The target is a bacterial TrpR-like protein of the YerC/YecD family. Its site, a largely helical surface mixing charged and aromatic side chains, is addressed here by an antibody Fv.

Target sequence: MELEKQLQSKETRELARAILRLRNEEEALMFFRDLFTLEELADASRRWAVARMLEKKMTFDEIERKTGMSSATIARVNYWIHHGMGGYKLMLKRCS

Starting Fv: VH: EVQLVQSGAEVKKPGASVKVSCKASGYTLTESIIHWVRQAPGQGLEWIGGIIPANGYTKYRQKFQGRVTMTADTSTSTVYMELSSLRSEDTAVYYCARLPLFIDDYTEVDPLDVWGQGTLVTVSS VL: DVQVTQSPSSLSASVGDRVTITCRSSQSLLRGFGKNVLSWYLHKPGKAPQLLIYEASNRASGVPDRFSGSGSGTDFTLTISSLQPEDFATYYCMQAYTSPLTFGQGTKVEIK

The predicted pose of the binder on its target:
């Protein structure tokens, strides 16, 4: 409920529109570095990597070995792929 | 109130099997991993394994591989641990414990925040 | 497997004493920016273990201020600043950095 309200906020929508203006990888890295703490950026990067590995049908054991991430983190990403907003599925398809 | 309630004490003979239940209430079972931990008399805590109820994925400590099976029934919010080929050294109190997936403070640090009351399993001739 | 080793294995103390328990991991438990995957539990006979500290230093809900955790990487400490009668118990550290999950051997805190 409160999460849905955050997605509709002016600030969140303005951030989403700014992301749409990024033209290449270098610009994205510059903006993300300024916008996120290193911890936030690393966390997001790890979640995206796990999502890609799950799309490739890697087992949880294989993903743990490759990334050092816990079964709990992998379970969280897997849940959102199937039951989230559809953002993972959308981008996995586009980046395939 | 988040609770894990386990089935009652069991007395078994060597070679038998035991199946312990753990019923979750106050939260949605599939938003967690359930781990099983035991304590034999005079010993410390020993992890047995865990199950992800959302998809049935299990991982077991190597010494229990082949003797333990964990299952989940999401319709009754219950997980089960079955230990077969029981030996006297399997005498212990068996606990289920919750690793919550969607509590922000616990993300990526993964504590066992809620524990069942324990189930004493006694294996004797 | 990651081993965690507690010291001391037991200690005797009086009400009001400051108690320090250490936990050493065979490898770093530091995950992502600053997150140590180390938790502390209190266990009394006949009762379920109780979470005291997560992320090495954060008190769980309802845990009194006299309990504090510190440390990073491989070396961690649980401190009880002024021991109370209800604090006589066995304390365990646990790592959840990788499977299998492993507990320290326990530290029994007894009345002097």
């Amino acid at each position: 409920m409160e999460l849905e309200k955050q997605l509709q906020s002016k600030e969140t929508r303005e951030l989403a529109r700014a992301i749409l203006r990024l033209r290449n990888e270098e610009e994205a890295l510059m903006f993300f570095r300024d916008l996120f703490t290193l911890e936030e950026l690393a966390d997001a990067s790890r979640r995206w990597a796990v999502a890609r590995m799950l799309e490739k049908k890697m087992t949880f054991d294989e993903i743990e070995r490759k990334t050092g991430m816990s079964s709990a983190t992998i379970a969280r990403v897997n849940y959102w792929i199937h039951h989230g907003m559809g953002g993972y599925k959308l981008m996995l398809k586009r980046c395939s | 109130e988040v609770q894990l309630v386990q089935s009652g004490a069991e007395v078994k003979k060597p070679g038998a099997s035991v199946k312990v239940s753990c019923k979750a209430s106050g939260y949605t079972l599939t938003e967690s991993i359930i781990h099983w931990v035991r304590q034999a008399p005079g010993q410390g805590l020993e992890w047995i394994g865990g199950i992800i109820p959302a998809n049935g994925y299990t991982k077991y400590r190597q010494k229990f591989q082949g003797r333990v099976t964990m299952t989940a029934d999401t319709s009754t919010s219950t997980v089960y641990m079955e230990l077969s080929s029981l030996r006297s050294e399997d005498t212990a109190v068996y606990y289920c414990a919750r690793l919550p997936l969607f509590i922000d403070d616990y993300t990526e640090v993964d504590p066992l925040d809620v524990w069942g009351q324990g189930t004493l399993v006694t294996v004797s001739s | 497997d990651v081993q965690v080793t507690q010291s001391p294995s037991s200690l005797s103390a009086s009400v009001g004493d400051r108690v320090t328990i250490t936990c050493r991991s065979s490898q770093s438990l530091l995950r992502g920016f600053g997150k140590n995957v180390l938790s502390w539990y209190l266990h009394k006979p006949g009762k379920a273990p109780q979470l005291l500290i997560y992320e090495a230093s954060n008190r769980a809900s309802g845990v009194p201020d006299r309990f504090s955790g510190s440390g990073s990487g491989t070396d961690f400490t649980l401190t009880i600043s002024s021991l109370q009668p209800e604090d006589f118990a066995t304390y365990y550290c646990m790592q959840a950095y990788t499977s299998p999950l492993t507990f320290g051997q326990g530290t029994k805190v007894e009345i002097k």

Numbering is sequential along each chain; binder residues are marked VH or VL, and unmarked residues belong to the target. Initially, VH CDR2 covers Phe60, while VH CDR3 engages Arg47, Arg76 and Tyr79. All structures are modeled, and the effects on binding are estimates untested by experiment. Each mutant is built from and compared with the incumbent, the best design so far.

What does VH Pro111Glu do in CDR3?

Prediction: The mutant ranks higher and becomes the incumbent. Neither side chain holds a target contact, but VL Phe33 gains a backbone hydrogen bond to Glu39 and rests against Asp43. Removing proline may let neighboring loops settle differently.

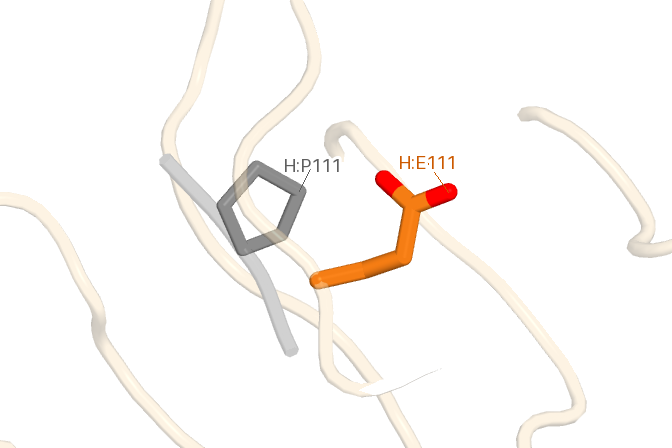
VH Pro111Glu, with the old side chain gray and the new orange; target residues, blue elsewhere, are too distant to appear. Throughout, dashed lines are the polar contacts of just the one model drawn; the text goes by what most predictions agree on, which may be fewer bonds.

How do VH Ile103Asn, VH Thr107Tyr and VH Glu111Pro fare?

Prediction: They rank lower. The new tyrosine reaches Arg76, but VH Leu101 leaves Tyr79 and VH Tyr106 leaves Trp80. Lost aromatic packing or the restored proline could be responsible.

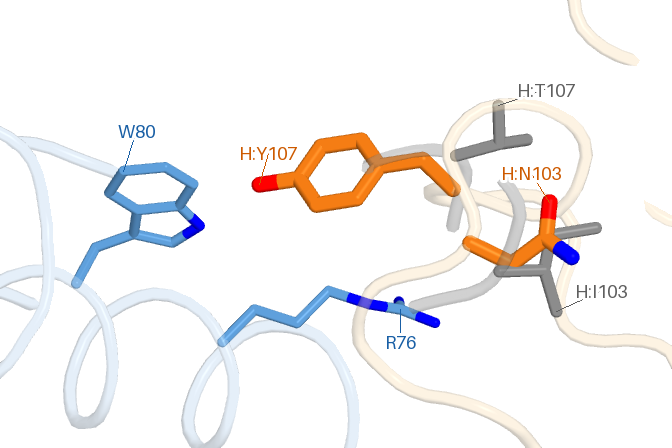
VH Thr107Tyr and VH Ile103Asn with Arg76 and Trp80.

What follows from VH Glu31Asp, VH Leu101Ile and VL Leu30Val?

Prediction: A much weaker binder is expected. In the incumbent, VH Glu31 hydrogen-bonds to Tyr79 and VH Leu101 lies against Arg76 and Tyr79. The mutant cannot be placed reliably, conservative as its replacements look.

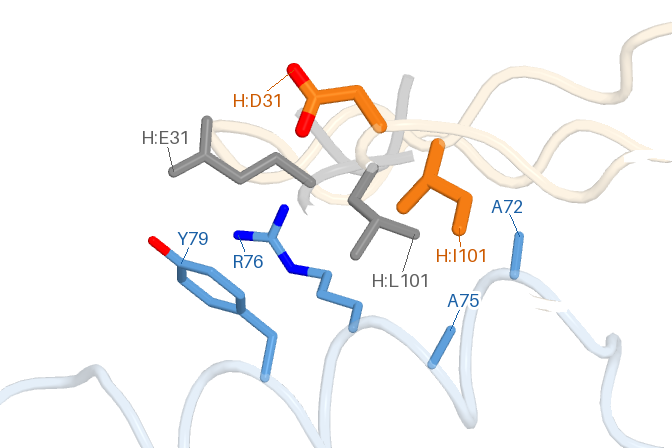
VH Leu101Ile and VH Glu31Asp with Arg76 and Tyr79.

What about VH Leu99Gln, at the base of CDR3?

Prediction: It ranks far lower. Both side chains only graze Ala72 and Arg76, so contacts do not explain the drop. Leucine may support the loop through hydrophobic packing.

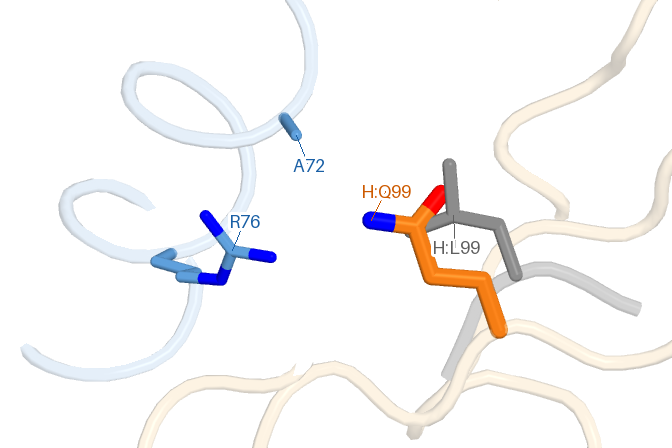
VH Leu99Gln with Ala72 and Arg76.

How do VH Ile33Leu, VH Asp110Glu and VL Phe33Asn compare?

Prediction: The set is computed to be highly unfavorable, and its placement is uncertain. It alters a hydrophobic contact with Ala72, lengthens the acid paired with Arg76 and removes the ring covering Glu39, Glu40 and Asp43. Any of these could matter.

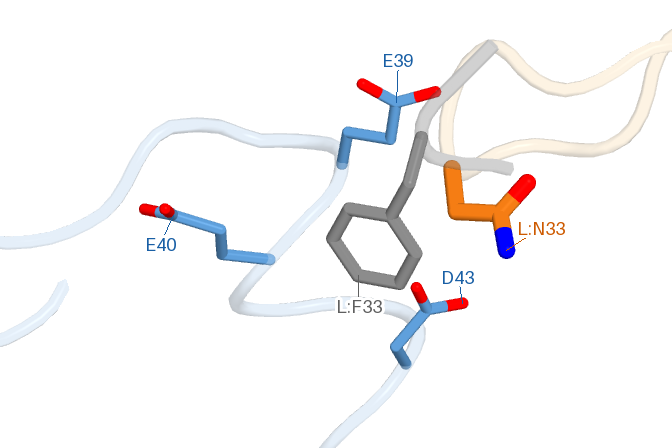
VL Phe33Asn with Glu39, Glu40 and Asp43.

What happens with VH Leu99Trp, VH Tyr106Ile and VH Glu108Gln?

Prediction: This mutant ranks far lower, with no dependable binding geometry. VH Tyr106 normally meets Trp80, and VH Glu108 forms a salt bridge with Arg47 that neutral glutamine cannot reproduce. Tryptophan might also crowd the loop base.

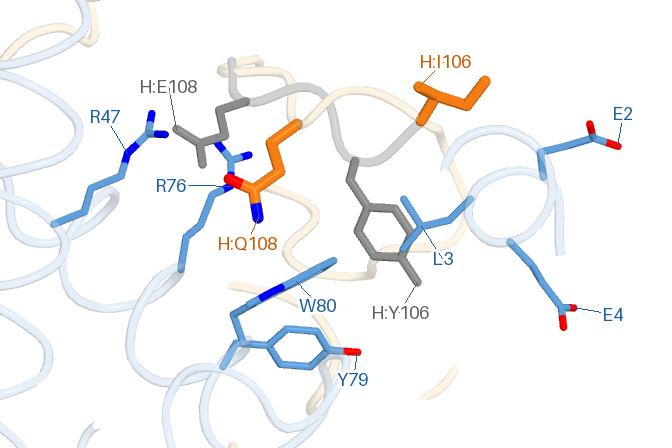
VH Glu108Gln and VH Tyr106Ile with Arg47, Arg76, Tyr79 and Trp80.

How does VH Leu99Asp fare?

Prediction: Binding is expected to be much weaker. Leucine's light touch on Ala72 and Arg76 gives way to an unresolved complex. As with glutamine, a polar group seems ill suited here, despite the nearby arginine.

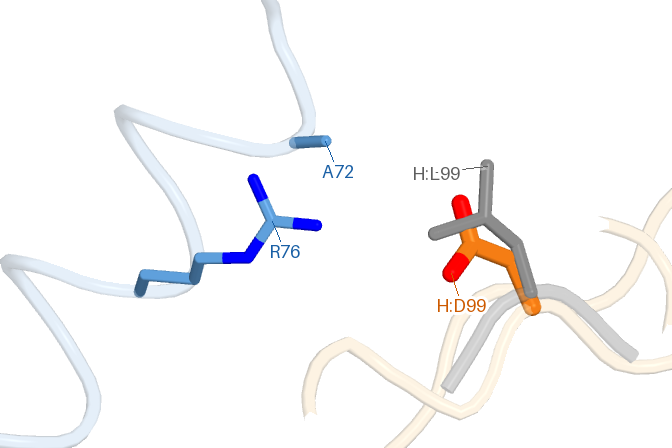
VH Leu99Asp with Ala72 and Arg76.

What do VH Glu31Asp, VH Tyr106Arg and VL Phe33Gly do together?

Prediction: They are computed to be unfavorable. Aspartate loses the hydrogen bond to Tyr79, arginine gives up the Trp80 contact, and glycine merely brushes Glu39. Losing two aromatic surfaces is a plausible cause.

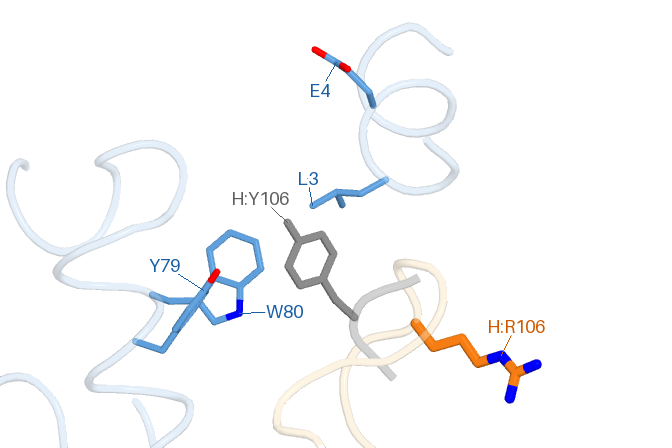
VH Tyr106Arg with Tyr79 and Trp80.

What about VH Asn55Val, VL Val37Leu and VL Pro100Val?

Prediction: A stronger binder is expected, and all three carry forward. VH Val55 sits against Phe60, which asparagine only skims, a sensible nonpolar pairing. Neither VL position holds a target contact, yet VH Ile52 and VH Tyr57 now reach Ser71, and VL Ser99 hydrogen-bonds to Glu64. No single replacement can be credited.

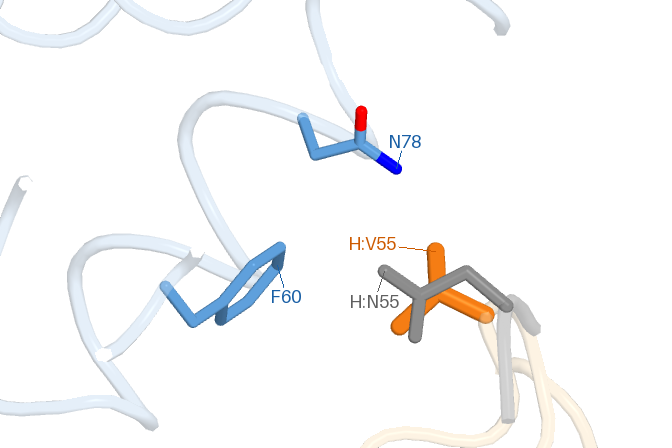
VH Asn55Val with Phe60 and Asn78.

Where do VH Ile33Trp, VH Val55Thr and VH Tyr57Arg rank?

Prediction: They rank far lower, and no trustworthy complex emerges. The incumbent's residues cover Ala72 and Phe60, with VH Tyr57 also hydrogen-bonding to Asp61. Extra bulk beside Ala72 or polarity beside Phe60 may spoil that fit.

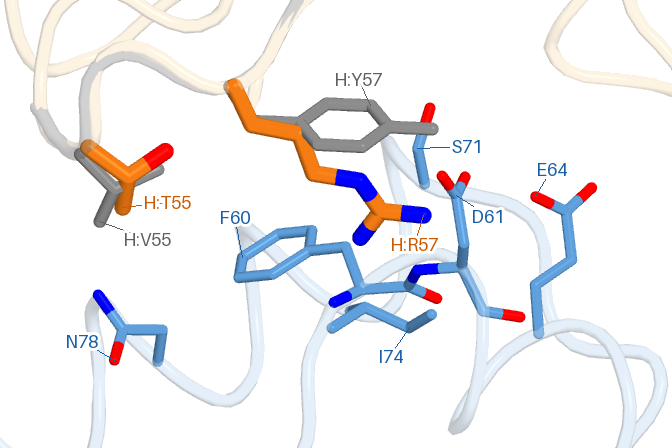
VH Tyr57Arg and VH Val55Thr, laid onto the incumbent's pose, with Phe60, Asp61 and Ser71.

What comes of VH Tyr57Trp, VH Leu101Ser and VH Phe102Gln?

Prediction: The combination is computed to be very unfavorable, leaving its position in doubt. Polar groups replace the CDR3 pair lying across Arg76, Tyr79 and Trp80, probably costing hydrophobic contact, while tryptophan may disturb the bond to Asp61.

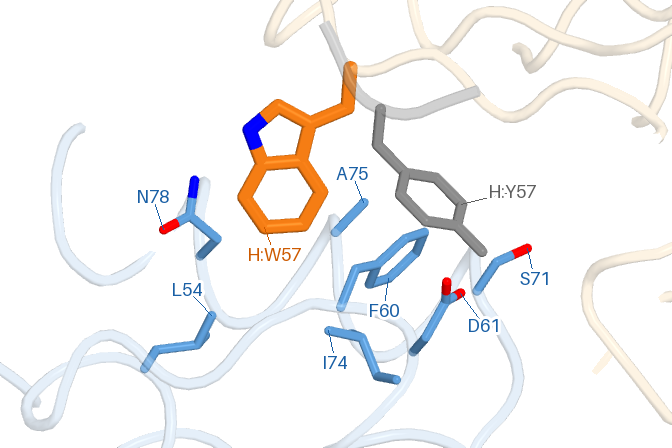
VH Tyr57Trp with Phe60, Asp61 and Ser71.

And VH Tyr57Val, VH Leu101Val and VL Phe33Asn?

Prediction: Much weaker binding is expected, without a reliable pose. The side chains facing Phe60, Arg76 and Glu39 all shrink, which may loosen several parts of the interface at once.

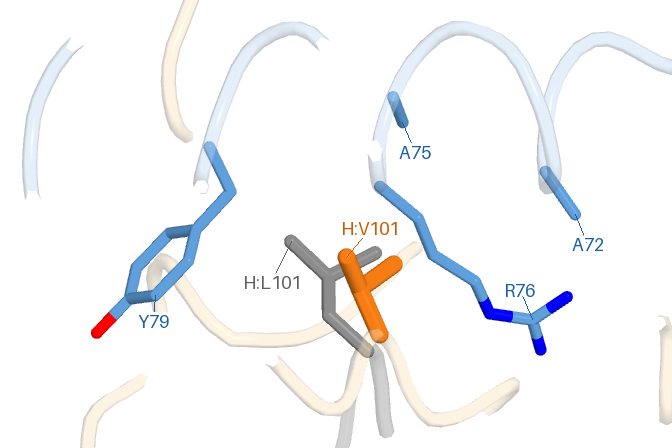
VH Leu101Val with Arg76 and Tyr79.

What does VL Ser99Arg do in CDR3?

Prediction: It ranks far lower. Serine hydrogen-bonds to Glu64 and to both the side chain and backbone of Ser71. Arginine loses these bonds and leans on Glu64 without a salt bridge, suggesting that a well-placed hydroxyl matters more than opposite charge.

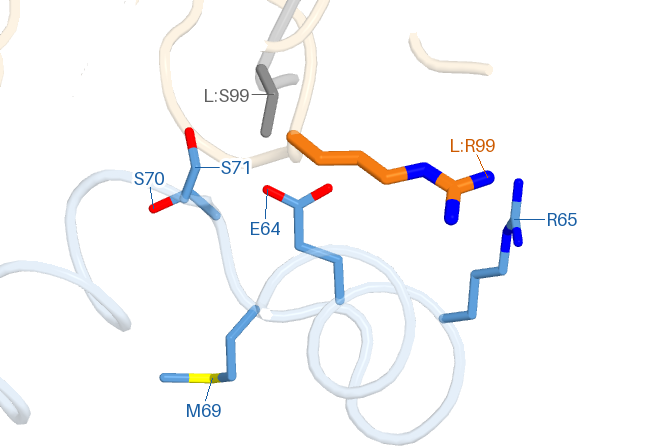
VL Ser99Arg with Glu64 and Ser71.

How does VH Glu31Asp fare alone?

Prediction: It ranks about level, and the incumbent stays. The shorter CDR1 acid loses its hydrogen bond and most contact with Tyr79, while VH Tyr106 gains contact with that ring, perhaps compensating.

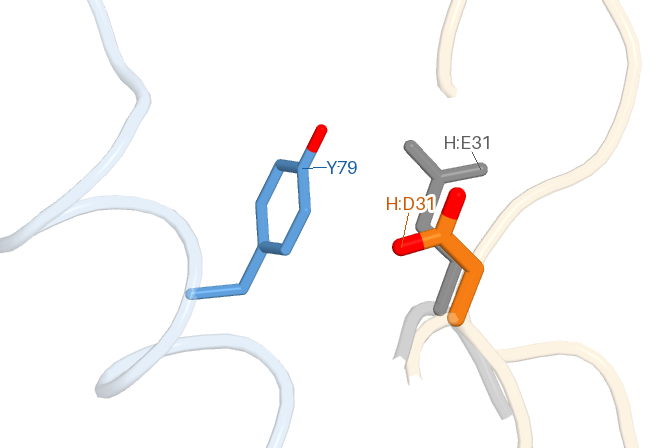
VH Glu31Asp with Tyr79.

What is the effect of VH Leu99Thr, VH Leu101Tyr and VH Asp105Asn, all in CDR3?

Prediction: This mutant is expected to be a much weaker binder. Threonine loses leucine's faint contacts. Tyrosine lies on Ala72 and Arg76, where leucine spans Arg76 and Tyr79, and asparagine adds a backbone hydrogen bond to Arg76. The Fv shifts, taking VH Ile33 off Ala72 and VH Ile52 off Phe60, and the new contacts apparently fail to make up for those lost.

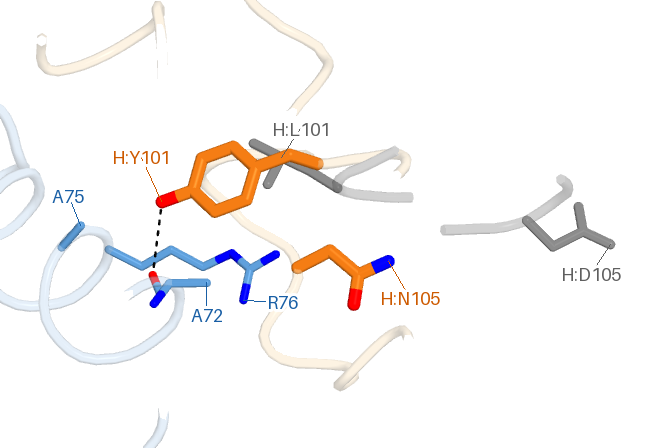
VH Leu101Tyr and VH Asp105Asn with Ala72, Ala75 and Arg76, the incumbent laid onto the mutant's pose.

What if VH Glu31Asp joins VH Ala54Ser and VL Leu30His?

Prediction: The set is computed to be favorable and becomes the incumbent. Aspartate again loses the hydrogen bond to Tyr79 as VH Tyr106 meets that ring. VH Ser54 in CDR2 holds no target contact, and VL His30 in CDR1 just reaches Glu39. Since aspartate alone makes little difference, its companions or the combination presumably help, though the contacts do not show how.

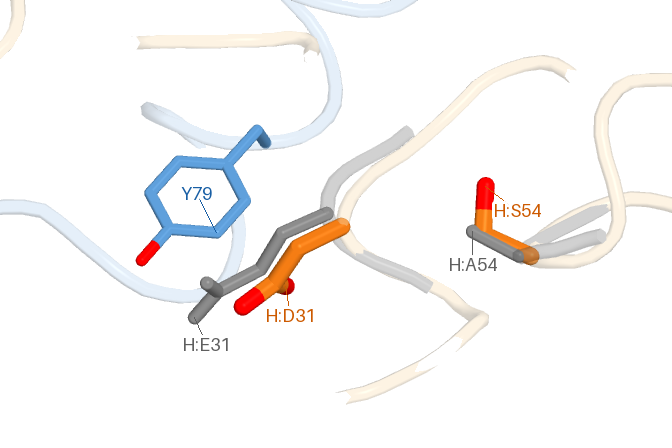
VH Glu31Asp and VH Ala54Ser with Tyr79.

How do VH Phe102Leu, VL Tyr97Asn and VL Ser99Arg compare?

Prediction: They rank far lower, and the complex is poorly defined. The mutant gives up one ring that covers Arg76, Tyr79 and Trp80, another that grazes Ser70, and the hydroxyl bonded to Glu64 and Ser71. VL Ser99Arg, highly unfavorable alone, might account for the drop, so the cost of the other two is unclear.

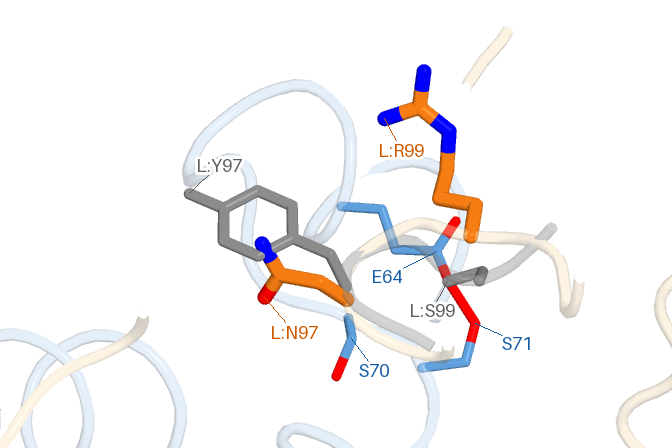
VL Ser99Arg and VL Tyr97Asn with Glu64, Ser70 and Ser71.

What does VH Leu101Met do?

Prediction: It is computed to be very unfavorable, with no convincing placement on the target. Leucine rests on Arg76 and Tyr79 while its backbone hydrogen-bonds to Arg76. Methionine is also nonpolar but is unbranched and more flexible, so this position seems to depend on leucine's shape.

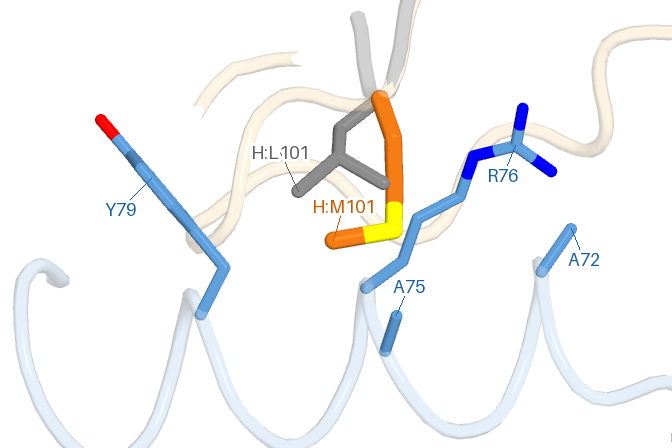
VH Leu101Met, laid onto the incumbent's pose, with Arg76 and Tyr79.

The best design carries VH Glu31Asp, VH Ala54Ser, VH Asn55Val, VH Pro111Glu, VL Leu30His, VL Val37Leu and VL Pro100Val. It ranks far higher than the starting Fv, and its interface is predicted with confidence.

Final Fv: VH: EVQLVQSGAEVKKPGASVKVSCKASGYTLTDSIIHWVRQAPGQGLEWIGGIIPSVGYTKYRQKFQGRVTMTADTSTSTVYMELSSLRSEDTAVYYCARLPLFIDDYTEVDELDVWGQGTLVTVSS VL: DVQVTQSPSSLSASVGDRVTITCRSSQSLHRGFGKNLLSWYLHKPGKAPQLLIYEASNRASGVPDRFSGSGSGTDFTLTISSLQPEDFATYYCMQAYTSVLTFGQGTKVEIK

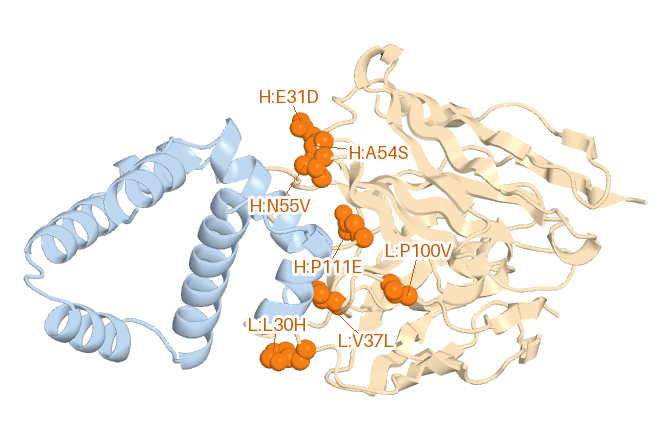
The final complex, target pale blue and binder pale orange, with side chains that differ from the start as orange spheres.

Against this target, the predictions favor a VH CDR3 fitted closely around Arg76. VH Asp110 supplies a salt bridge to it, and VH Pro100, VH Leu101 and VH Val109 add backbone hydrogen bonds, while a second acid, VH Glu108, pairs with Arg47. Leucine at VH 101 and aromatic rings at VH 102 and VH 106 cover the adjoining Tyr79 and Trp80 patch.

Elsewhere they favor aliphatic side chains at VH 33 for Ala72 and at VH 52 and VH 55 for Phe60, with VH Tyr57 offering a ring to Phe60 and a hydrogen bond to Asp61, which also pairs with VH Lys59. VL contributes a ring at position 33, over Glu39, Glu40 and Asp43, and a small hydroxyl side chain at position 99, bonded to Glu64 and Ser71.

The clearest things to avoid are polar residues at VH 99, arginine at VL 99, and even a substitute as mild as methionine at VH 101. Removing interface aromatics also looks unfavorable, though that evidence comes only from combined replacements. The predicted gains all come from mutants that keep this core and vary the positions around it.